Substitutions in a minibinder against a bacterial XRE family regulator

The target was a bacterial XRE family transcriptional regulator, possibly a single domain of it.

Target sequence: MWGLGKKRTKLGKFLDKHGRTQQELAKAAGVNKETVSKACSDPDYSPTVKTLSKLMKALRKLDSNVKAEDFFDI

Starting binder: SNDKYTLEQIANIFKKVLARGDEDSPDLAVEIIDINAIVARKTGEYKKGLKILKEMHEMSKNMKDADKYSDGMKQAEKGIAEMRRLIRRSQ

Here is the predicted structure of the unmutated complex.
Amino acid sequence: MWGLGKKRTKLGKFLDKHGRTQQELAKAAGVNKETVSKACSDPDYSPTVKTLSKLMKALRKLDSNVKAEDFFDI
Amino acid sequence: SNDKYTLEQIANIFKKVLARGDEDSPDLAVEIIDINAIVARKTGEYKKGLKILKEMHEMSKNMKDADKYSDGMKQAEKGIAEMRRLIRRSQ
Repeated sequence: MWGLGKKRTKLGKFLDKHGRTQQELAKAAGVNKETVSKACSDPDYSPTVKTLSKLMKALRKLDSNVKAEDFFDI
Repeated sequence: SNDKYTLEQIANIFKKVLARGDEDSPDLAVEIIDINAIVARKTGEYKKGLKILKEMHEMSKNMKDADKYSDGMKQAEKGIAEMRRLIRRSQ
């Protein structure tokens, strides 16, 4: 039961830790839900710079100390 | 070897974000500046990264509403200091 998609990546684990859904992150960052779903399930997913910037803006509202390299292979 | 971003691509995105100048632009600028520093560090392009960070700082300073970009300017100052340290260590 544990590990449904979001447990494959550090981003997925981070959302679980903060009690946030993928859909909530997508809305907060202004990115589509498919992008967030992929970021949470595919360890090889690599966002564009603009998408990464939007995601990091939203993620820093949950923890202001996070860095892009905590979640993505830049 | 297969780096996803070039410093030039990041710089171009930054210019577009500032040219739009919308409500999200100041926050996006902070994140793009951080990404630029990360890529410069990862690729070892310290001098190029330094040059672009200085340009990003100057562009932010020259915005009509520059006070909204103070966090981005602080982020750029941190990146500039980091690049200068890396350049010194590589000499």

Nothing here was measured; all structures and outcomes are computed predictions.

Taken together, I32L and K42L appeared neutral for predicted binding. On the binder's second helix, Lys42 had formed a salt bridge with target Asp73 and a hydrogen bond to the backbone of target Ile74. Leucine lost both, while Leu32 met target Val49 in a shifted pose, perhaps compensating. Neither substitution was kept.

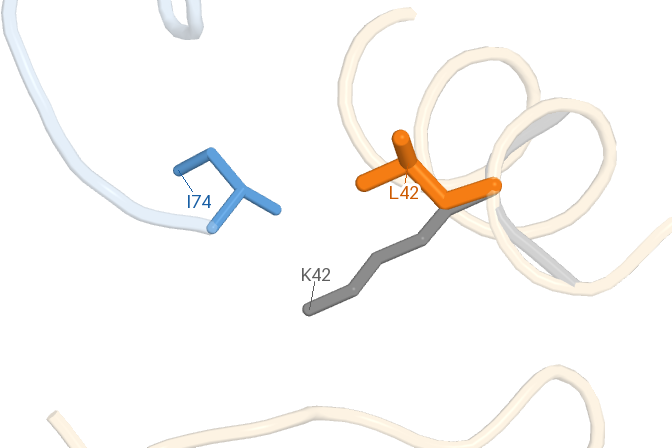
K42L near target Ile74, with the old binder laid onto the new pose, the old side chain gray, the new orange and the target blue. Only one of the repeated predictions is pictured each time, with dashes for its possible hydrogen bonds; the discussion ignores those that don't recur across predictions.

The binder with Y5F and D27E was a far weaker predicted hit than the start and had no reliable pose. Binder Tyr5, in a loop, had hydrogen-bonded to the backbone of target Pro47, and binder Asp27, on the second helix, had paired with target Lys57. Either the missing hydroxyl or the longer acid could have been responsible.

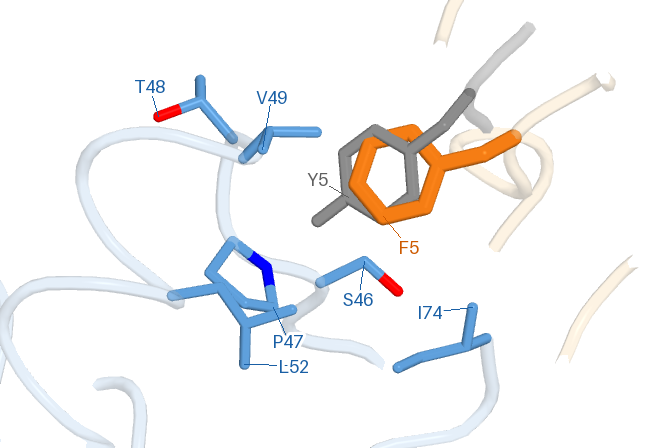
Y5F among target Pro47, Val49, Leu52 and Ile74.

Introduced into the first helix, R20Y was a neutral change for predicted binding and was not kept. It removed a positive charge near target Lys50, but tyrosine found no steady contact. The pose also shifted and binder Tyr5 lost its hydrogen bond, possibly offsetting any relief from repulsion.

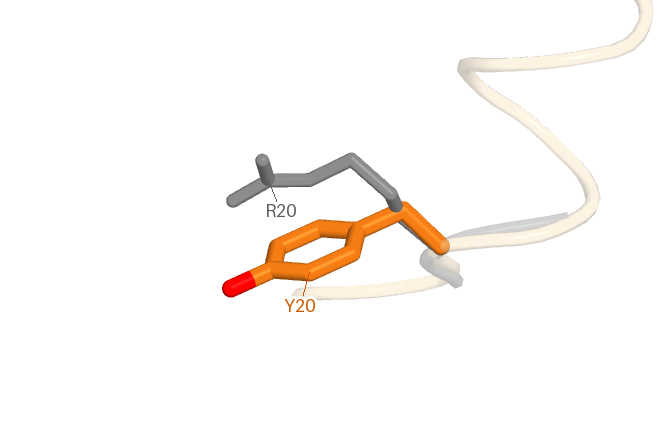
R20Y, with the old binder laid onto the new pose and no target residue close enough to draw.

Predicted binding after D27I and L28F was sharply reduced, with no dependable pose. On the second helix, Asp27 had paired with target Lys57, and Leu28 had rested against target Ser53 and Lys54. The lost charge and the added bulk could not be judged separately.

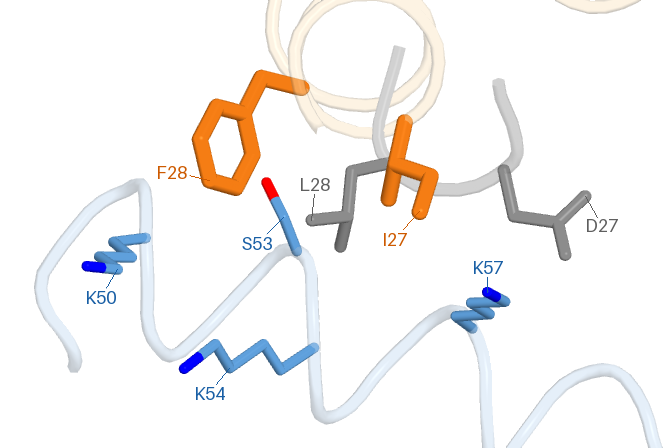
D27I and L28F beside target Lys50, Ser53, Lys54 and Lys57.

Taken on its own, K42Y appeared to strongly disfavor predicted binding, leaving the pose unresolved. Tyrosine could not supply lysine's positive charge opposite target Asp73, a plausible cause.

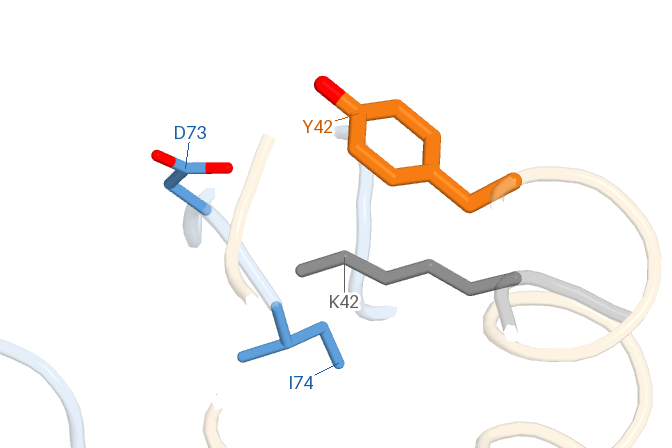
K42Y beside target Asp73 and Ile74.

The candidate with E31Y was a much weaker predicted hit than the start and could not be placed reliably. Glu31, on the second helix, had lain against target Ser53, Met56 and Lys57 while pairing with target Arg60. A neutral ring presumably matched neither that space nor that charge.

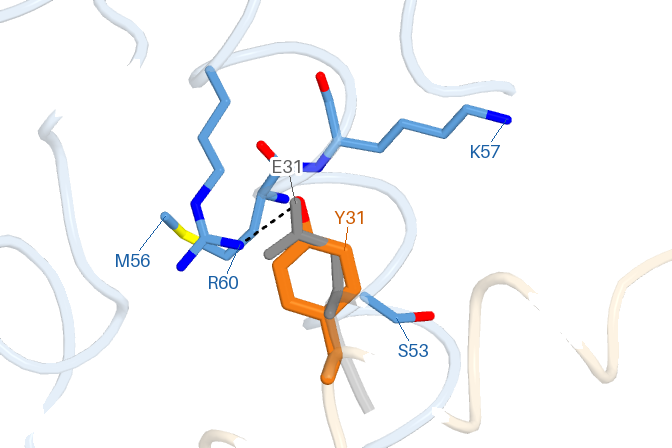
E31Y among target Ser53, Met56, Lys57 and Arg60.

Introduced together, Y5R and I38V were neutral for predicted binding and were not carried forward. Binder Arg5 retained the hydrogen bond to target Pro47 and added one to target Ser46, suggesting that another donor could stand in for tyrosine. Val38, on the second helix, still touched target Ile74 and also met target Glu69, while binder Asp27 lost its salt bridge.

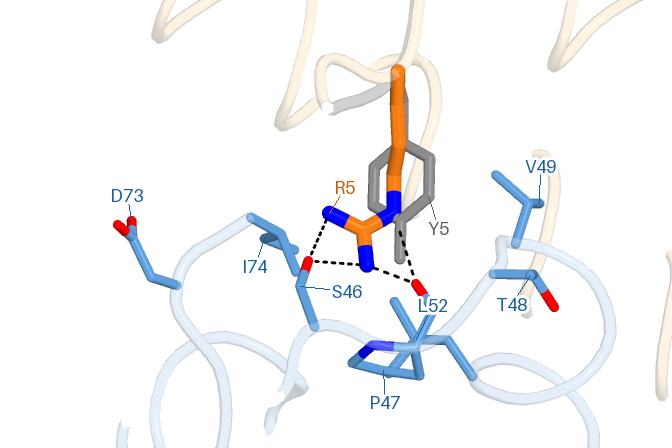
Y5R near target Ser46, Pro47, Val49 and Ile74.

Binding after E31R and K42F was predicted to fall steeply, and no trustworthy pose emerged. Arginine put a like charge where Glu31 had paired with target Arg60, and phenylalanine removed the partner of target Asp73. Both may have contributed.

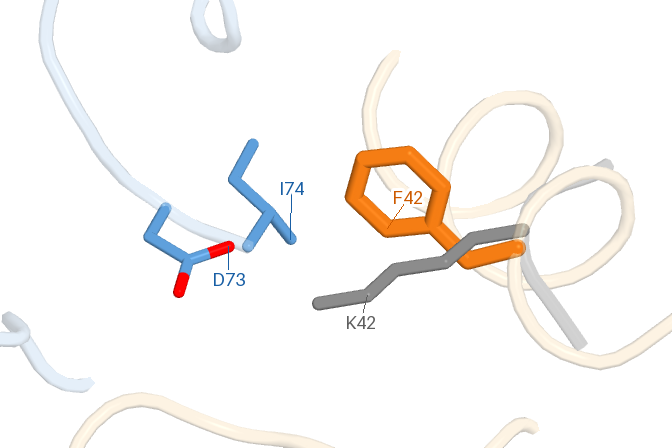
K42F beside target Asp73 and Ile74, laid onto the earlier pose.

As a pair, Y5L and I35L appeared to disfavor predicted binding, and the pose became uncertain. Leucine lacked the hydroxyl of binder Tyr5. At position 35, on the second helix, it altered the branching of a side chain that had fitted against target Leu52 and Ser53. Either could have mattered.

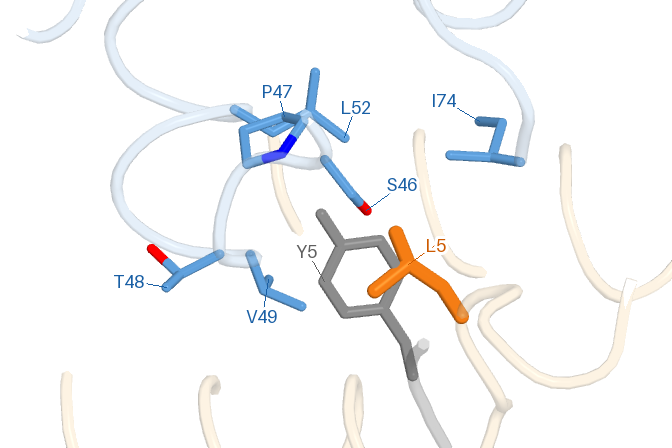
Y5L among target Pro47, Val49, Leu52 and Ile74.

The binder with K42M was a far weaker predicted hit than the start, without a settled pose. Methionine resembles lysine in length and flexibility, so the missing ammonium group near target Asp73 and Ile74 was the likely problem.

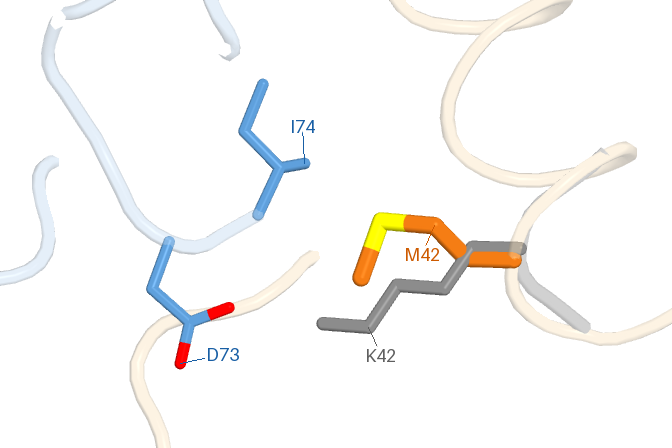
K42M near target Asp73 and Ile74, laid onto the earlier pose.

Introduced alone, K42F was a large setback for predicted binding and gave no reliable pose. It did not need E31R to do harm, again pointing to the value of lysine's polar contacts. The start remained the best design so far.

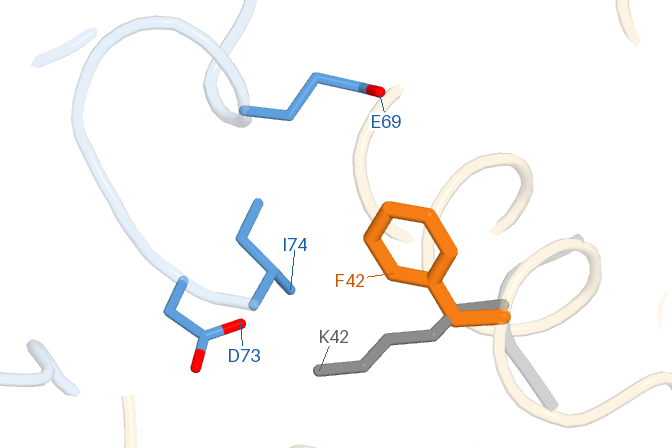
K42F near target Glu69, Asp73 and Ile74, laid onto the earlier pose.

Predicted binding after I10V and I13T was greatly improved, and this became the best design so far. Both isoleucines, on the first helix, had pressed against target Val49. Val10 now only grazed it, while Thr13 touched both Val49 and target Lys50. Binder Leu28 also gained contact with target Lys57, and binder Ile32 with target Ser53. Smaller side chains may have let the second helix sit closer, though neither substitution was tested alone.

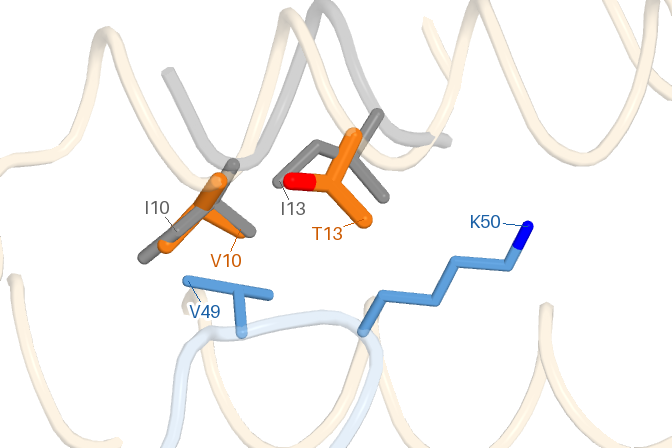
I10V and I13T beside target Val49 and Lys50.

Taken on its own in this new background, V10Y appeared to strongly disfavor predicted binding. Tyrosine held no lasting target contact, the pose moved, and binder Tyr5 came away from target Pro47 and Val49. The ring was probably too large for the previous arrangement.

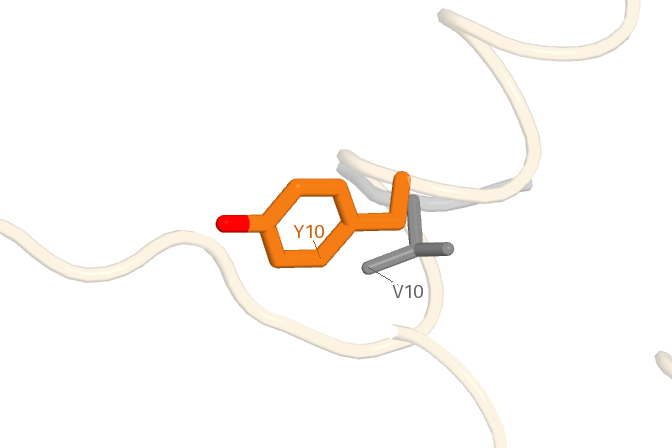
V10Y, with the old binder laid onto the new pose and no target residue close enough to draw.

The candidate with E31K was a far weaker predicted hit than the best design so far and had no convincing pose. Lysine likely turned the attraction to target Arg60 into repulsion, with target Lys57 adding more positive charge nearby.

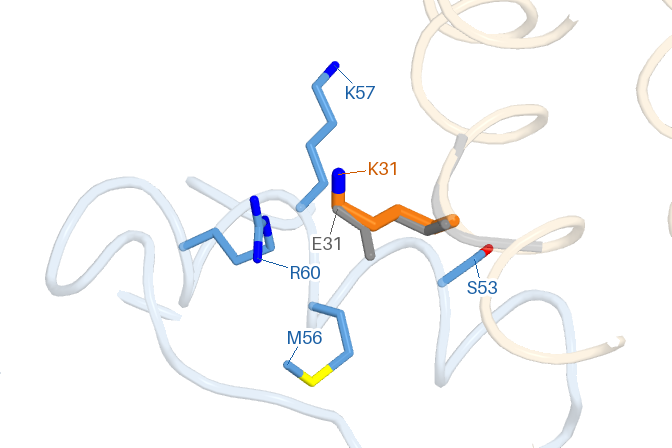
E31K among target Ser53, Met56, Lys57 and Arg60.

Introduced into the third helix, K47E was neutral for predicted binding and was not kept. Neither side chain engaged the target steadily, which probably explained the tolerance, although binder Val10 settled against target Val49.

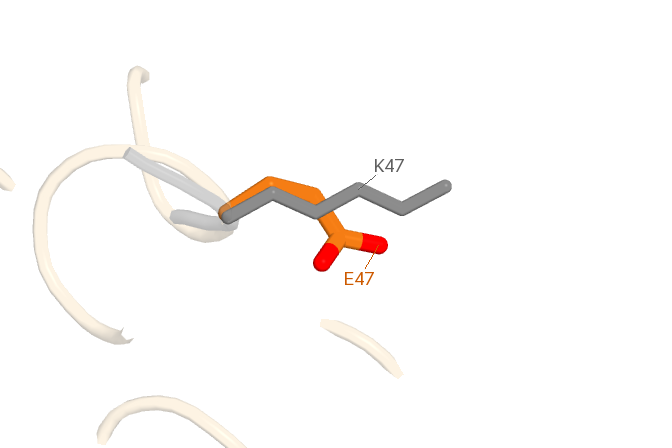
K47E, with no target residue close enough to draw.

Binding after Y5F and I35M was predicted to drop sharply. Binder Phe5 still nestled against the target but lost the hydrogen bond to its Pro47 backbone. Binder Met35 touched target Val49 in addition to Leu52 and Ser53. Broader contact apparently did not make up for the lost bond, or methionine was itself a poor fit.

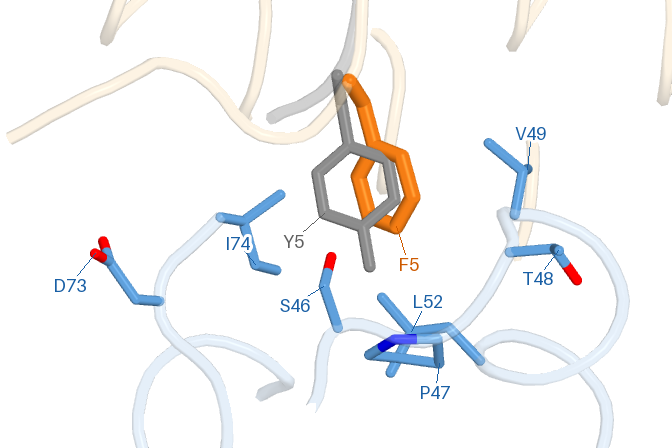
Y5F near target Pro47, Thr48, Val49, Leu52 and Ile74.

Taken together, S1Y and E31F appeared to strongly disfavor predicted binding, leaving no dependable pose. Binder Ser1, in a loop, had made no steady target contact, so suspicion fell on losing the salt bridge to target Arg60, though this pair could not prove it.

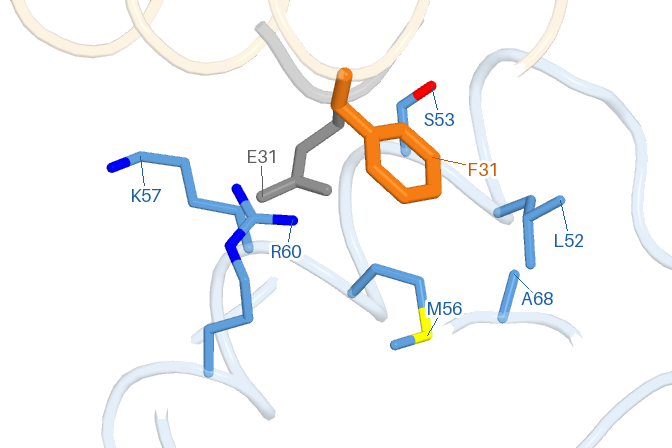
E31F among target Ser53, Met56, Lys57 and Arg60.

The binder with Q9E and K16E was a stronger predicted hit than the best design so far, and both were kept. On the first helix, Glu9 lay against target Val49, which glutamine had only brushed. Glu16 formed a salt bridge with target Lys50, where lysine had found no steady partner. Charge complementarity was a plausible explanation, but the two effects were not separated.

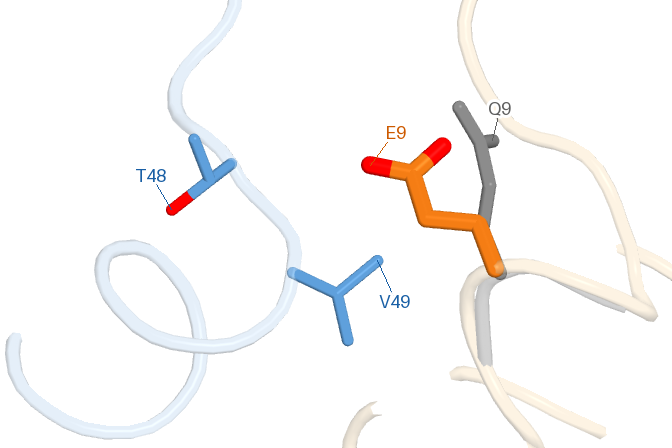
Q9E beside target Thr48 and Val49.

Introduced into that binder's N-terminal loop, D3S was an improvement for predicted binding and was kept. Asp3 had made no steady contact and Ser3 only skimmed target Ile74, but binder Lys4 now lay against target Asp73 and Ile74, and binder Tyr5 against target Leu52. Removing a negative charge may have helped the loop approach the target's acidic end.

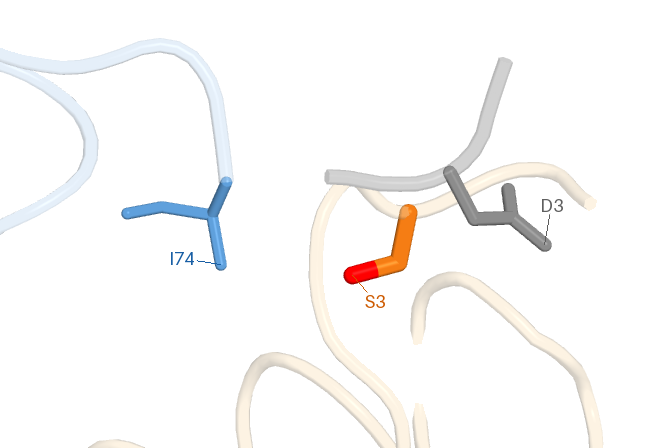
D3S beside target Ile74.

The best design overall carried D3S, Q9E, I10V, I13T and K16E, and was predicted to bind far better than the start, with a confidently modelled interface.

Final sequence: SNSKYTLEEVANTFKEVLARGDEDSPDLAVEIIDINAIVARKTGEYKKGLKILKEMHEMSKNMKDADKYSDGMKQAEKGIAEMRRLIRRSQ

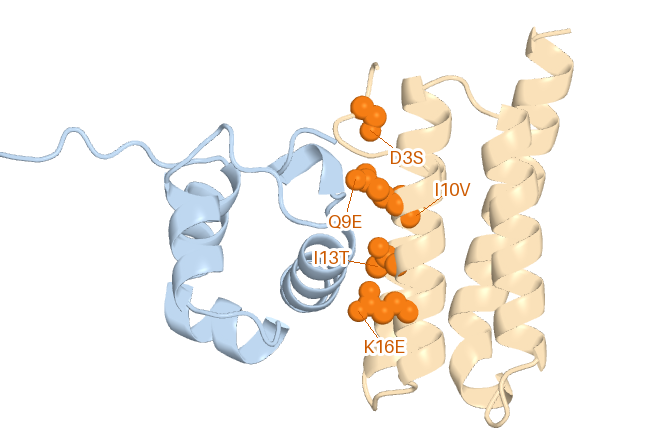
The final complex, with the target pale blue, the binder pale orange and side chains that differ from the start as orange spheres.

Overall, the predictions favored binder acids facing the target's basic helix: Glu16 at Lys50, Asp27 at Lys57, and Glu31 and Asp34 at Arg60. At the target's acidic end, they favored binder Lys4 and Lys42 beside Asp73. Binder Leu28, Ile32, Ile35 and Ile38 supplied nonpolar packing, and position 5 seemed to need a side chain able both to pack and to donate a hydrogen bond to target Pro47. Small residues at binder positions 10 and 13 were favored as a pair near target Val49, as was serine over aspartate at position 3.

The predictions argued against aromatic or basic residues at binder position 31, a large ring at 10, and uncharged residues at 42, tolerated only as leucine alongside I32L in a shifted pose. Phenylalanine and leucine at position 5 also fared poorly, though only ever in combination with another substitution.